Researcher: The target is an antibiotic biosynthesis monooxygenase from Burkholderiales, and the binder is a nanobody.

Target sequence: MTPGCTIIGNIHGRPEKREALLALLQTFITPTRQEPGCIEYQFHVSAGDPNHFMFYENWDSREVLAQHLAMPYLQPMIEREHELLARPVHIVHFEMLAPLQAVHPTDAPDGTNRADR
Starting binder sequence, the first parent sequence: QVQLQESGGGLVQAGGSLRLSCAASEHLSYGSAMGWFRQAPGKEREFVAAIIIYNGRTYYADSVKGRFTISRDNAKRTQYLQMSSLKPEDTAVYYCAAVKKFLKPKDASEMDYWGQGTQVTVSS

Predicted complex (target, then binder):
């Protein structure tokens, strides 16, 4: 089994554009989490800088990550970088040296096949 | 459809410098890479340099490392190849190229888009 990979996407917004930037960044969350091979996609703000946002992302492979980065719904971020960001997006890439530990599925509804179906 | 347009080629004496530019007709995705390939008469097209859009990581052919520098201005959708310490062996048509997936940015067969090429001639 090939270990996955991690990226940390650092986003430094212009202070006067914070609301618009947040609105855009939030649009990435649901579609990204639904992509095949997305293990984890978490959105953070720096504790010390309210204009520094970070995506913590775990992906099954470099190939899956490359497909994600080509998704059209990310295009507005690159097109609006100059408008919204104080600096270009800064993505740091890591190779997982240890595979993610399997997590027992939560008690999400298991689709009882009872008469109520 | 992405169109790539090179400029900046020309004639230069050995030891000289040139800066090539390549403009894209629209923004490439973060998953893209852009690069330069070259082809001398009678030779196969060879990799020169590449840059990954999402993190700015660069790659160079051994024959140009230390002499050529690739860079990119995302706002202008333009990449640059600064060529220094040019040698007659650098004489070639230089092609700008782009690939949608950065995984194989050195592989000409993986490129999705090509420019028309610009001639660089280095005289001794």
């Amino acid at each position: 089994m090939t270990p996955g990979c991690t990226i940390i996407g650092n986003i430094h917004g212009r202070p006067e554009k914070r609301e618009a930037l947040l609105a855009l960044l939030q649009t990435f969350i649901t579609p990204t989490r639904q992509e095949p091979g997305c293990i984890e996609y978490q959105f953070h703000v720096s504790a010390g800088d309210p204009n520094h946002f970070m995506f913590y992302e775990n992906w099954d492979s470099r190939e899956v990550l490359a497909q994600h980065l080509a998704m059209p719904y990310l295009q507005p971020m690159i097109e609006r970088e100059h408008e919204l960001l104080a600096r270009p997006v800064h993505i740091v890439h890591f190779e997982m040296l240890a595979p993610l530990q399997a997590v027992h599925p939560t008690d999400a509804p298991d689709g009882t096949n009872r008469a109520d179906r | 459809q992405v169109q790539l347009q090179e400029s900046g080629g020309g004639l230069v004496q050995a030891g000289g410098s040139l800066r090539l530019s390549c403009a894209a007709s629209e923004h490439l995705s973060y998953g893209s890479a852009m690069g330069w390939f070259r082809q001398a008469p009678g030779k196969e097209r060879e990799f020169v340099a590449a840059i990954i859009i999402y993190n700015g990581r660069t790659y160079y052919a051994d024959s140009v490392k230390g002499r050529f520098t690739i860079s990119r201005d995302n706002a202008k959708r333009t990449q640059y190849l600064q060529m220094s310490s040019l040698k007659p062996e650098d004489t070639a048509v230089y092609y700008c190229a782009a690939v949608k997936k950065f995984l194989k940015p050195k592989d000409a067969s993986e490129m999705d888009y090509w420019g028309q090429g610009t001639q660089v001639t280095v005289s001794s």

Modeller: Every structure and every binding outcome discussed here is computed; none has been measured.

Researcher: Does the Tyr30Phe/Phe102Met variant hold on to the target more tightly?

Modeller: Seemingly not; its predicted grip loosens. The parent sequence stays as it is. Tyr30, in the binder's first loop (CDR1), lies against target Leu69, Met77, Ile78 and Glu81, and its side chain hydrogen-bonds to Glu81 and to the backbone of Ile78. Phe102, in the third loop (CDR3), rests on target Ala66. The variant can't be placed reliably, so its new contacts are unknown. Phenylalanine lacks the hydroxyl behind Tyr30's hydrogen bonds, which may contribute, but the two changes can't be separated.

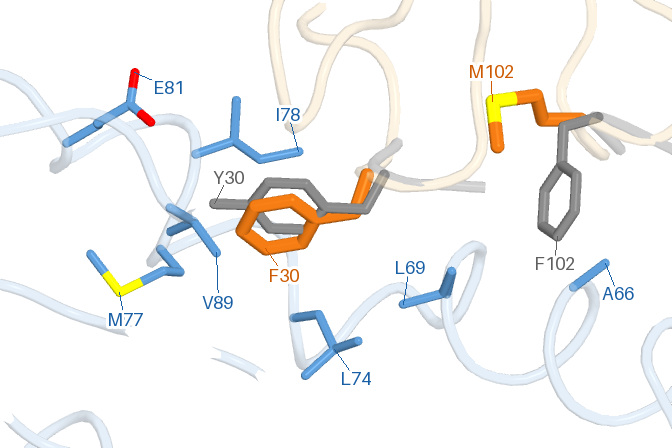
Tyr30Phe/Phe102Met beside target residues including Ala66, Leu69, Ile78 and Glu81, with the old side chains in gray, the new ones in orange and the target in blue. In every panel, a dashed line is a polar contact in that particular model; the text counts only contacts that most of the models share.

Researcher: What's the effect of Lys106Asp on binding to the target?

Modeller: Positive, by prediction. The change enters the parent sequence. Residue 106 is in CDR3, yet neither the old lysine nor the new aspartate keeps any steady contact with the target. The swap turns a positive charge into a negative one, but the contacts don't show why that helps.

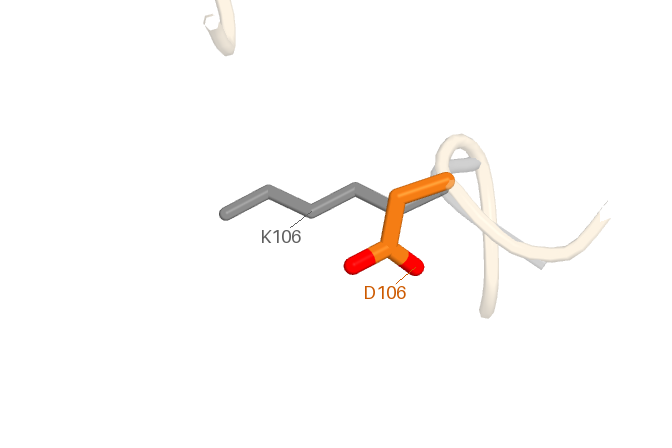
Lys106Asp, with no target residue close enough to be drawn.

Researcher: Statement: Tyr54Trp would impair recognition of the target. True?

Modeller: True, recognition would be badly impaired, according to the model. The change is dropped. Tyr54, in the second loop (CDR2), nestles against target Leu69 and Ile91 and hydrogen-bonds to His93. With tryptophan there, the model finds no trustworthy arrangement. Tryptophan is aromatic too, but larger, so a plausible reading is that this spot has little room for the extra bulk.

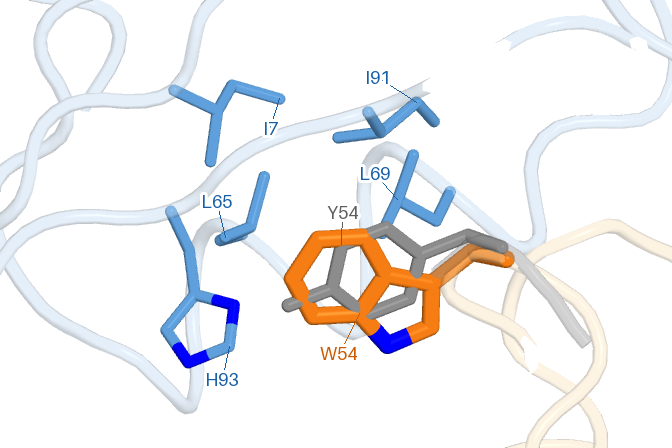
Tyr54Trp near target residues Ile7, Leu65, Leu69, Ile91 and His93.

Researcher: What does Arg57Glu do to the strength of the complex?

Modeller: Strengthens it, the model predicts, so the parent sequence now carries Glu57 as well as Asp106. Residue 57 sits in CDR2 without a lasting partner on the target, before or after. Once again a positive charge gives way to a negative one away from the modelled contacts, and those contacts leave the gain unexplained.

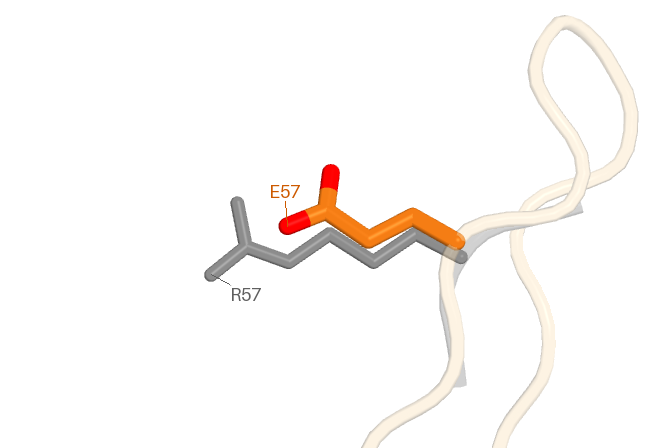
Arg57Glu, with no target residue close enough to be drawn.

Researcher: Does the Phe102Leu variant hold on to the target more tightly?

Modeller: Seemingly not; its predicted grip loosens greatly. Phe102 stays. In the parent sequence its ring covers target Ala66, on a helix. Leucine is also greasy, but it's smaller and has no ring, and its pose is too uncertain to read. This change stands alone, so the loss belongs to it; perhaps the site needs the broader aromatic surface.

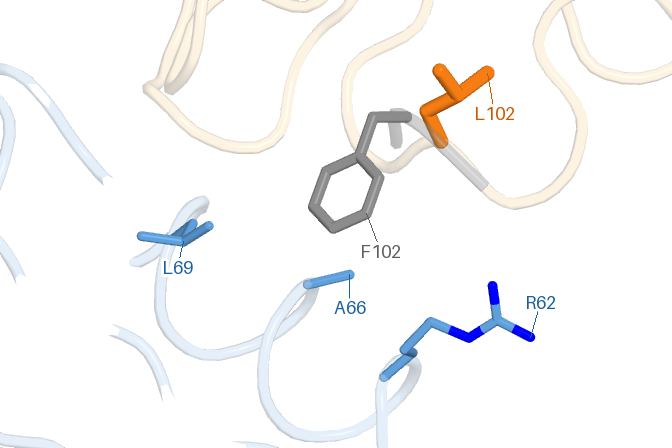
Phe102Leu near target residues Arg62, Ala66 and Leu69.

Researcher: What's the effect of Tyr30Arg/Asn55Asp on binding to the target?

Modeller: Negative, and strongly so in the prediction. Neither change is kept. Tyr30 touches Leu69, Met77 and Ile78 on the target and hydrogen-bonds to Glu81 and the Ile78 backbone. Asn55, in CDR2, only grazes target Ile91 and His93. The variant's own contacts can't be trusted. A charged arginine probably suits Tyr30's greasy neighbors poorly, though the pair doesn't reveal each change's share.

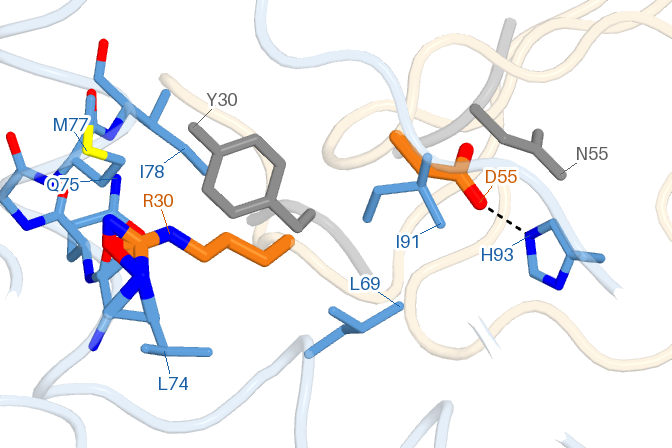
Tyr30Arg/Asn55Asp near target residues including Leu69, Met77, Ile78, Ile91 and His93.

Researcher: Statement: Tyr54Met would impair recognition of the target. True?

Modeller: True, recognition would be severely impaired, the model says, and Tyr54 remains. Here the new contacts are readable. Met54 still reaches target Leu69 and Ile91, adds His93, and forms a backbone-to-backbone hydrogen bond with Ile91. Tyr54's hydrogen bond to His93 is gone, however. Elsewhere, Tyr30 loses its bond to the Ile78 backbone, and Leu103 in CDR3 leaves Ala66. A flexible, non-aromatic chain may be a poor stand-in for the ring, even with similar neighbors.

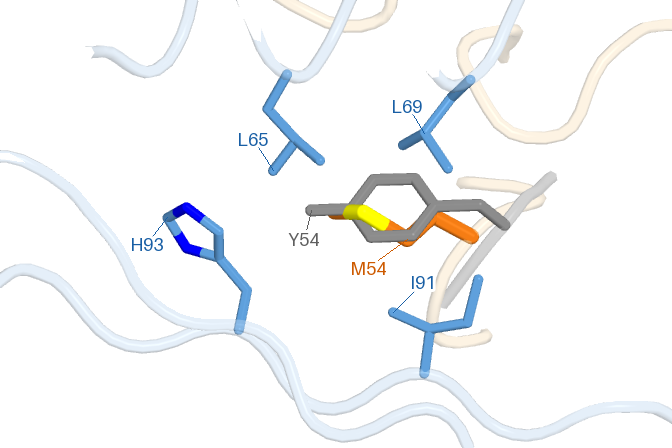
Tyr54Met near target residues Leu65, Leu69, Ile91 and His93.

Researcher: What does Tyr54Ala/Asn55Gly do to the strength of the complex?

Modeller: Weakens it a great deal, by prediction, so both changes are discarded. Tyr54 supplies contact with target Leu69 and Ile91 plus the hydrogen bond to His93, while Asn55 makes only a light touch on Ile91 and His93. No dependable pose emerges for the variant. Alanine is too small to replace the tyrosine's surface, a likely part of the loss, but Asn55Gly could also matter.

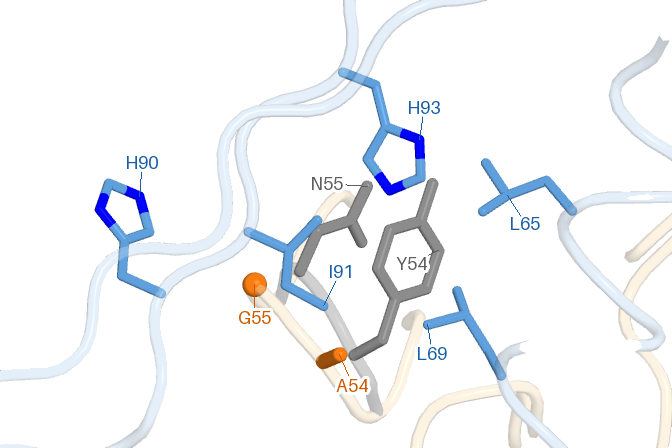
Tyr54Ala/Asn55Gly near target residues including Leu65, Leu69, Ile91 and His93.

Researcher: Does the Gly31Phe variant hold on to the target more tightly?

Modeller: Seemingly not; the predicted grip loosens greatly, and Gly31 is retained. This CDR1 glycine shares a backbone-to-backbone hydrogen bond with target Leu69. The model can't settle the phenylalanine variant into a clear pose. Since glycine has no side chain and phenylalanine has a large one, crowding against the target is a reasonable suspicion.

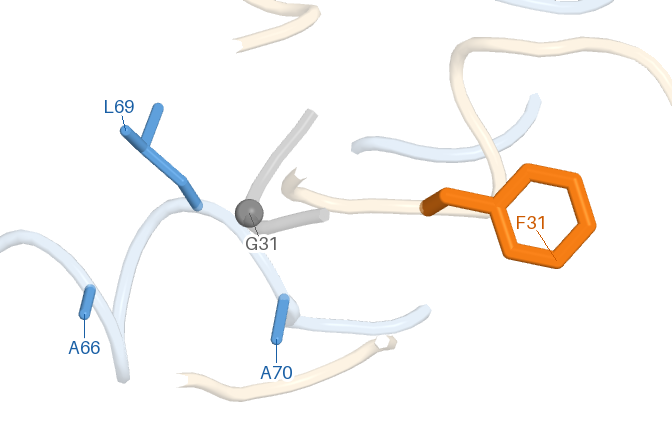
Gly31Phe, laid onto the earlier design's pose, near target residues Ala66, Leu69 and Ala70.

Researcher: What's the effect of Leu28Asp/Ile53Val on binding to the target?

Modeller: Negative, with a large predicted loss. The parent sequence is unchanged. Leu28 in CDR1 lightly meets target Gln75 and Ile78, and Ile53 in CDR2 brushes Ile78. Neither replacement can be placed with confidence. Leu28Asp puts a charge where a greasy side chain was, whereas Ile53Val is a mild trim, so the aspartate is the likelier culprit. That's only an inference, because the changes come together.

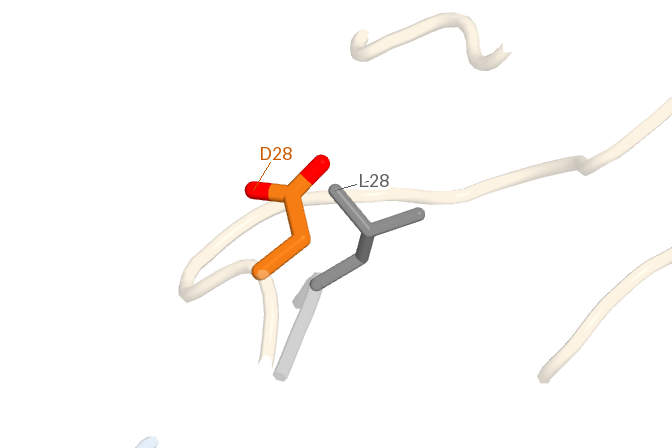
Leu28Asp, laid onto the earlier design's pose, with no target residue close enough to be drawn.

Researcher: Statement: Tyr30Lys would impair recognition of the target. True?

Modeller: True, recognition would be heavily impaired in the model's view. Tyr30 holds its place. It combines contact with target Leu69, Met77 and Ile78 with hydrogen bonds to Glu81 and the Ile78 backbone. Lysine's pose is unclear. Its positive charge could in principle attract Glu81, but it has no ring to cover the greasy residues, which may be why it falls short. Nothing else changes in this step, so the loss is lysine's own.

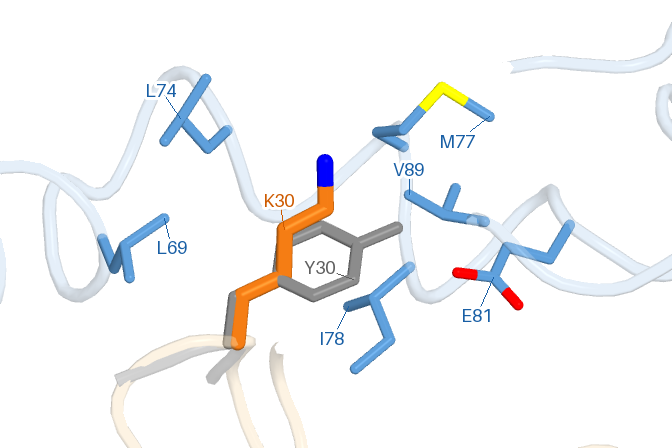
Tyr30Lys, laid onto the earlier design's pose, near target residues including Leu69, Met77, Ile78 and Glu81.

Researcher: What does Gly56Ser/Lys101Asn do to the strength of the complex?

Modeller: Strengthens it, by prediction, and both changes join the parent sequence. Residue 56, in CDR2, has no steady contact as glycine or serine. Lys101, in CDR3, forms a salt bridge with target Glu63 in the starting model, but no longer holds a steady contact in the current parent. Asn101 makes just a faint contact with Ala66. That's too little to explain the gain or to divide it between the two changes.

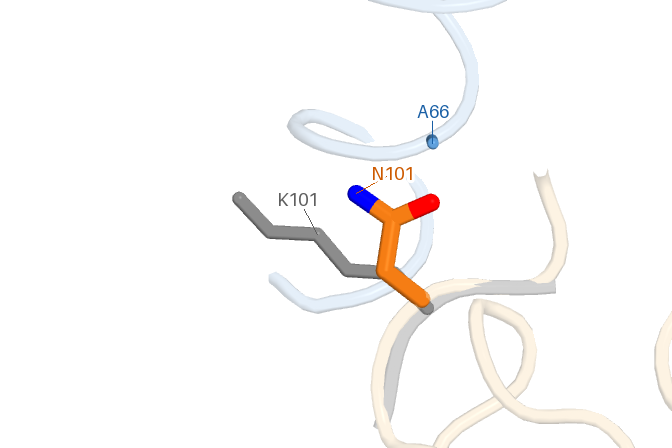
Lys101Asn near target residue Ala66.

Researcher: Does the Gly31Ala/Tyr54Phe variant hold on to the target more tightly?

Modeller: Seemingly yes, the model predicts, and both changes go into the parent sequence. Residue 31 trades its backbone hydrogen bond with target Leu69 for side-chain contact with Leu69 and Ala70. Tyr54 touches Leu69 and Ile91; Phe54 meets those two plus Ile7 and Leu65. Leu28's backbone also gains a hydrogen bond to Gln75, and framework residue Asn74 gains one to the Ile78 backbone, while Leu103 leaves Ala66. The wider greasy contact probably helps, but the credit can't be split.

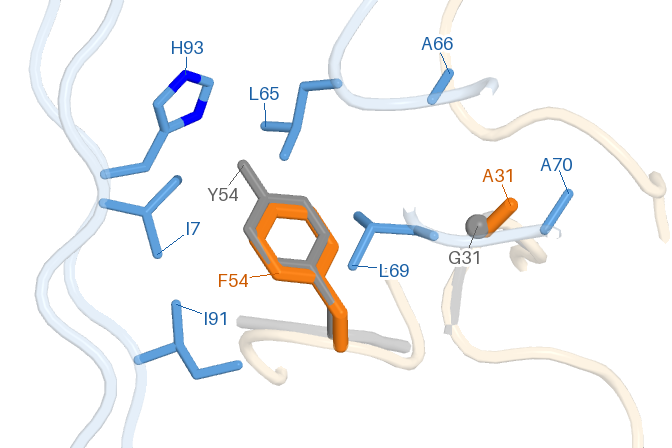
Gly31Ala/Tyr54Phe near target residues including Ile7, Leu65, Leu69, Ala70 and Ile91.

Researcher: What's the effect of Ile53Gly/Phe54Gly on binding to the target?

Modeller: Negative, by prediction, so Ile53 and Phe54 stay. Ile53 gives up its slight contact with target Ile78. Phe54 gives up Ile7, Leu65, Leu69 and Ile91, leaving Gly54 with a backbone-to-backbone hydrogen bond to Ile91. His27 and Tyr30 in CDR1 pick up contacts with Ile78 and Ile91 respectively, and Ser29 with Ala70, but hydrogen bonds from His27, Leu28 and Asn74 disappear. The missing greasy surface likely outweighs the additions, though the pair hides each change's part.

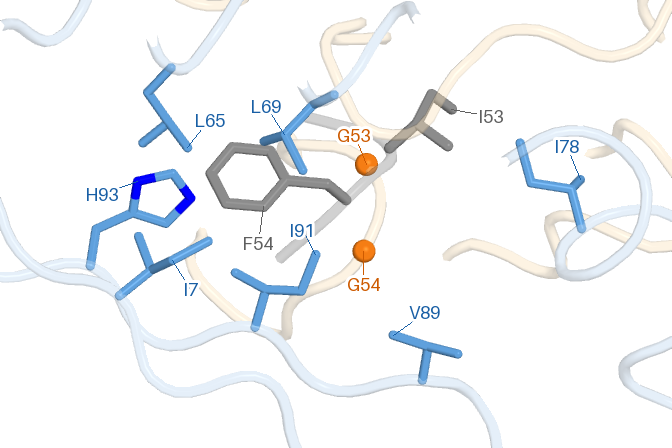
Ile53Gly/Phe54Gly near target residues including Ile7, Leu65, Leu69, Ile78 and Ile91.

Researcher: Statement: Phe54Gly/Glu110Lys would impair recognition of the target. True?

Modeller: True, recognition would be greatly impaired, as modelled, and neither change is adopted. Phe54 fills the space by target Ile7, Leu65, Leu69 and Ile91, and glycine has no side chain to do so. Glu110, in CDR3, has no steady contact to lose. Losing the ring is therefore the more visible problem, but the variant's pose is unreliable and a part for the charge reversal at 110 can't be excluded.

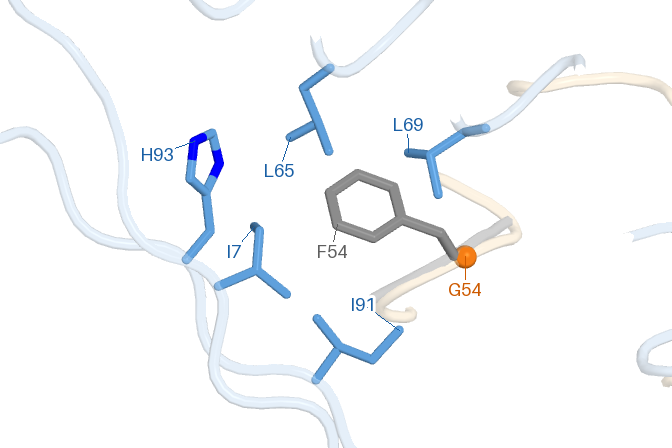
Phe54Gly, laid onto the earlier design's pose, near target residues Ile7, Leu65, Leu69, Ile91 and His93.

Researcher: What does Phe102Leu do to the strength of the complex, now that the parent sequence has changed?

Modeller: Weakens it greatly, the model again predicts, so Phe102 is kept. In this parent the ring lies against target Arg62 and Ala66; Leu102 holds neither steadily. Ser29 gains contact with Ala70, and Tyr30 gains a backbone-to-backbone hydrogen bond with Leu69. Against that, Leu28's backbone bond to Gln75 goes, as do framework Ala75's contact with His82 and Leu103's with Glu63. Leucine's smaller, ringless side chain seems unable to do phenylalanine's job here.

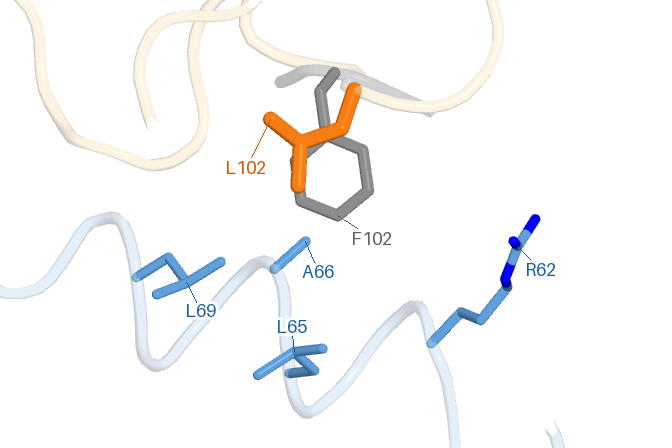
Phe102Leu near target residues Arg62, Leu65, Ala66 and Leu69.

Researcher: Which sequence is the overall best?

Modeller: The parent sequence that came out of the Gly31Ala/Tyr54Phe step. It also carries Lys106Asp, Arg57Glu and Gly56Ser/Lys101Asn, and is predicted to bind far better than the start.

Final binder sequence: QVQLQESGGGLVQAGGSLRLSCAASEHLSYASAMGWFRQAPGKEREFVAAIIIFNSETYYADSVKGRFTISRDNAKRTQYLQMSSLKPEDTAVYYCAAVKNFLKPDDASEMDYWGQGTQVTVSS

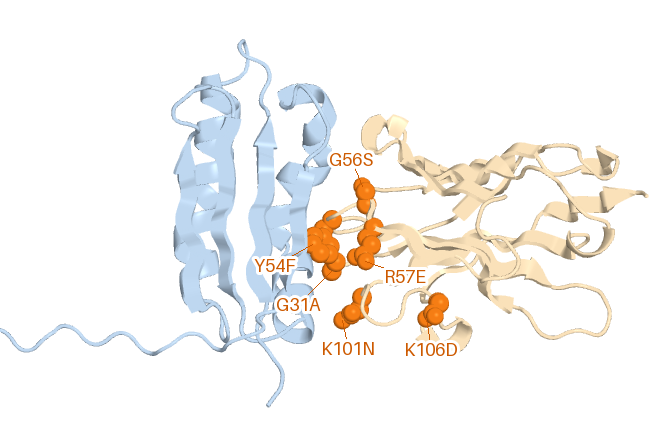
The whole final complex, with the target in pale blue, the binder in pale orange and the side chains that differ from the start as orange spheres.

Researcher: So what does this target want from a binder?

Modeller: The predictions favor aromatic side chains at three binder positions that meet a largely greasy surface. Position 30 wants tyrosine, which pairs a ring with hydrogen bonds to target Glu81 and the Ile78 backbone. Avoid lysine; arginine and phenylalanine also fared badly, but only alongside other changes. Position 54 wants a ring of moderate size. Tyrosine works, and phenylalanine does well together with Ala31; tryptophan and methionine each fail alone, and alanine and glycine fail in pairs. Position 102 wants phenylalanine, since leucine fails in two different parents.

Keep position 31 small: glycine or alanine, not phenylalanine. Be wary of a charge at position 28, though that evidence comes from a pair. His27, Asn74 and Leu103 also contact the target in the final model, but no step changes them. Finally, acidic residues at 57 and 106 are predicted to help without touching the target, so positions outside the contact surface deserve testing too, even when the reason stays unknown.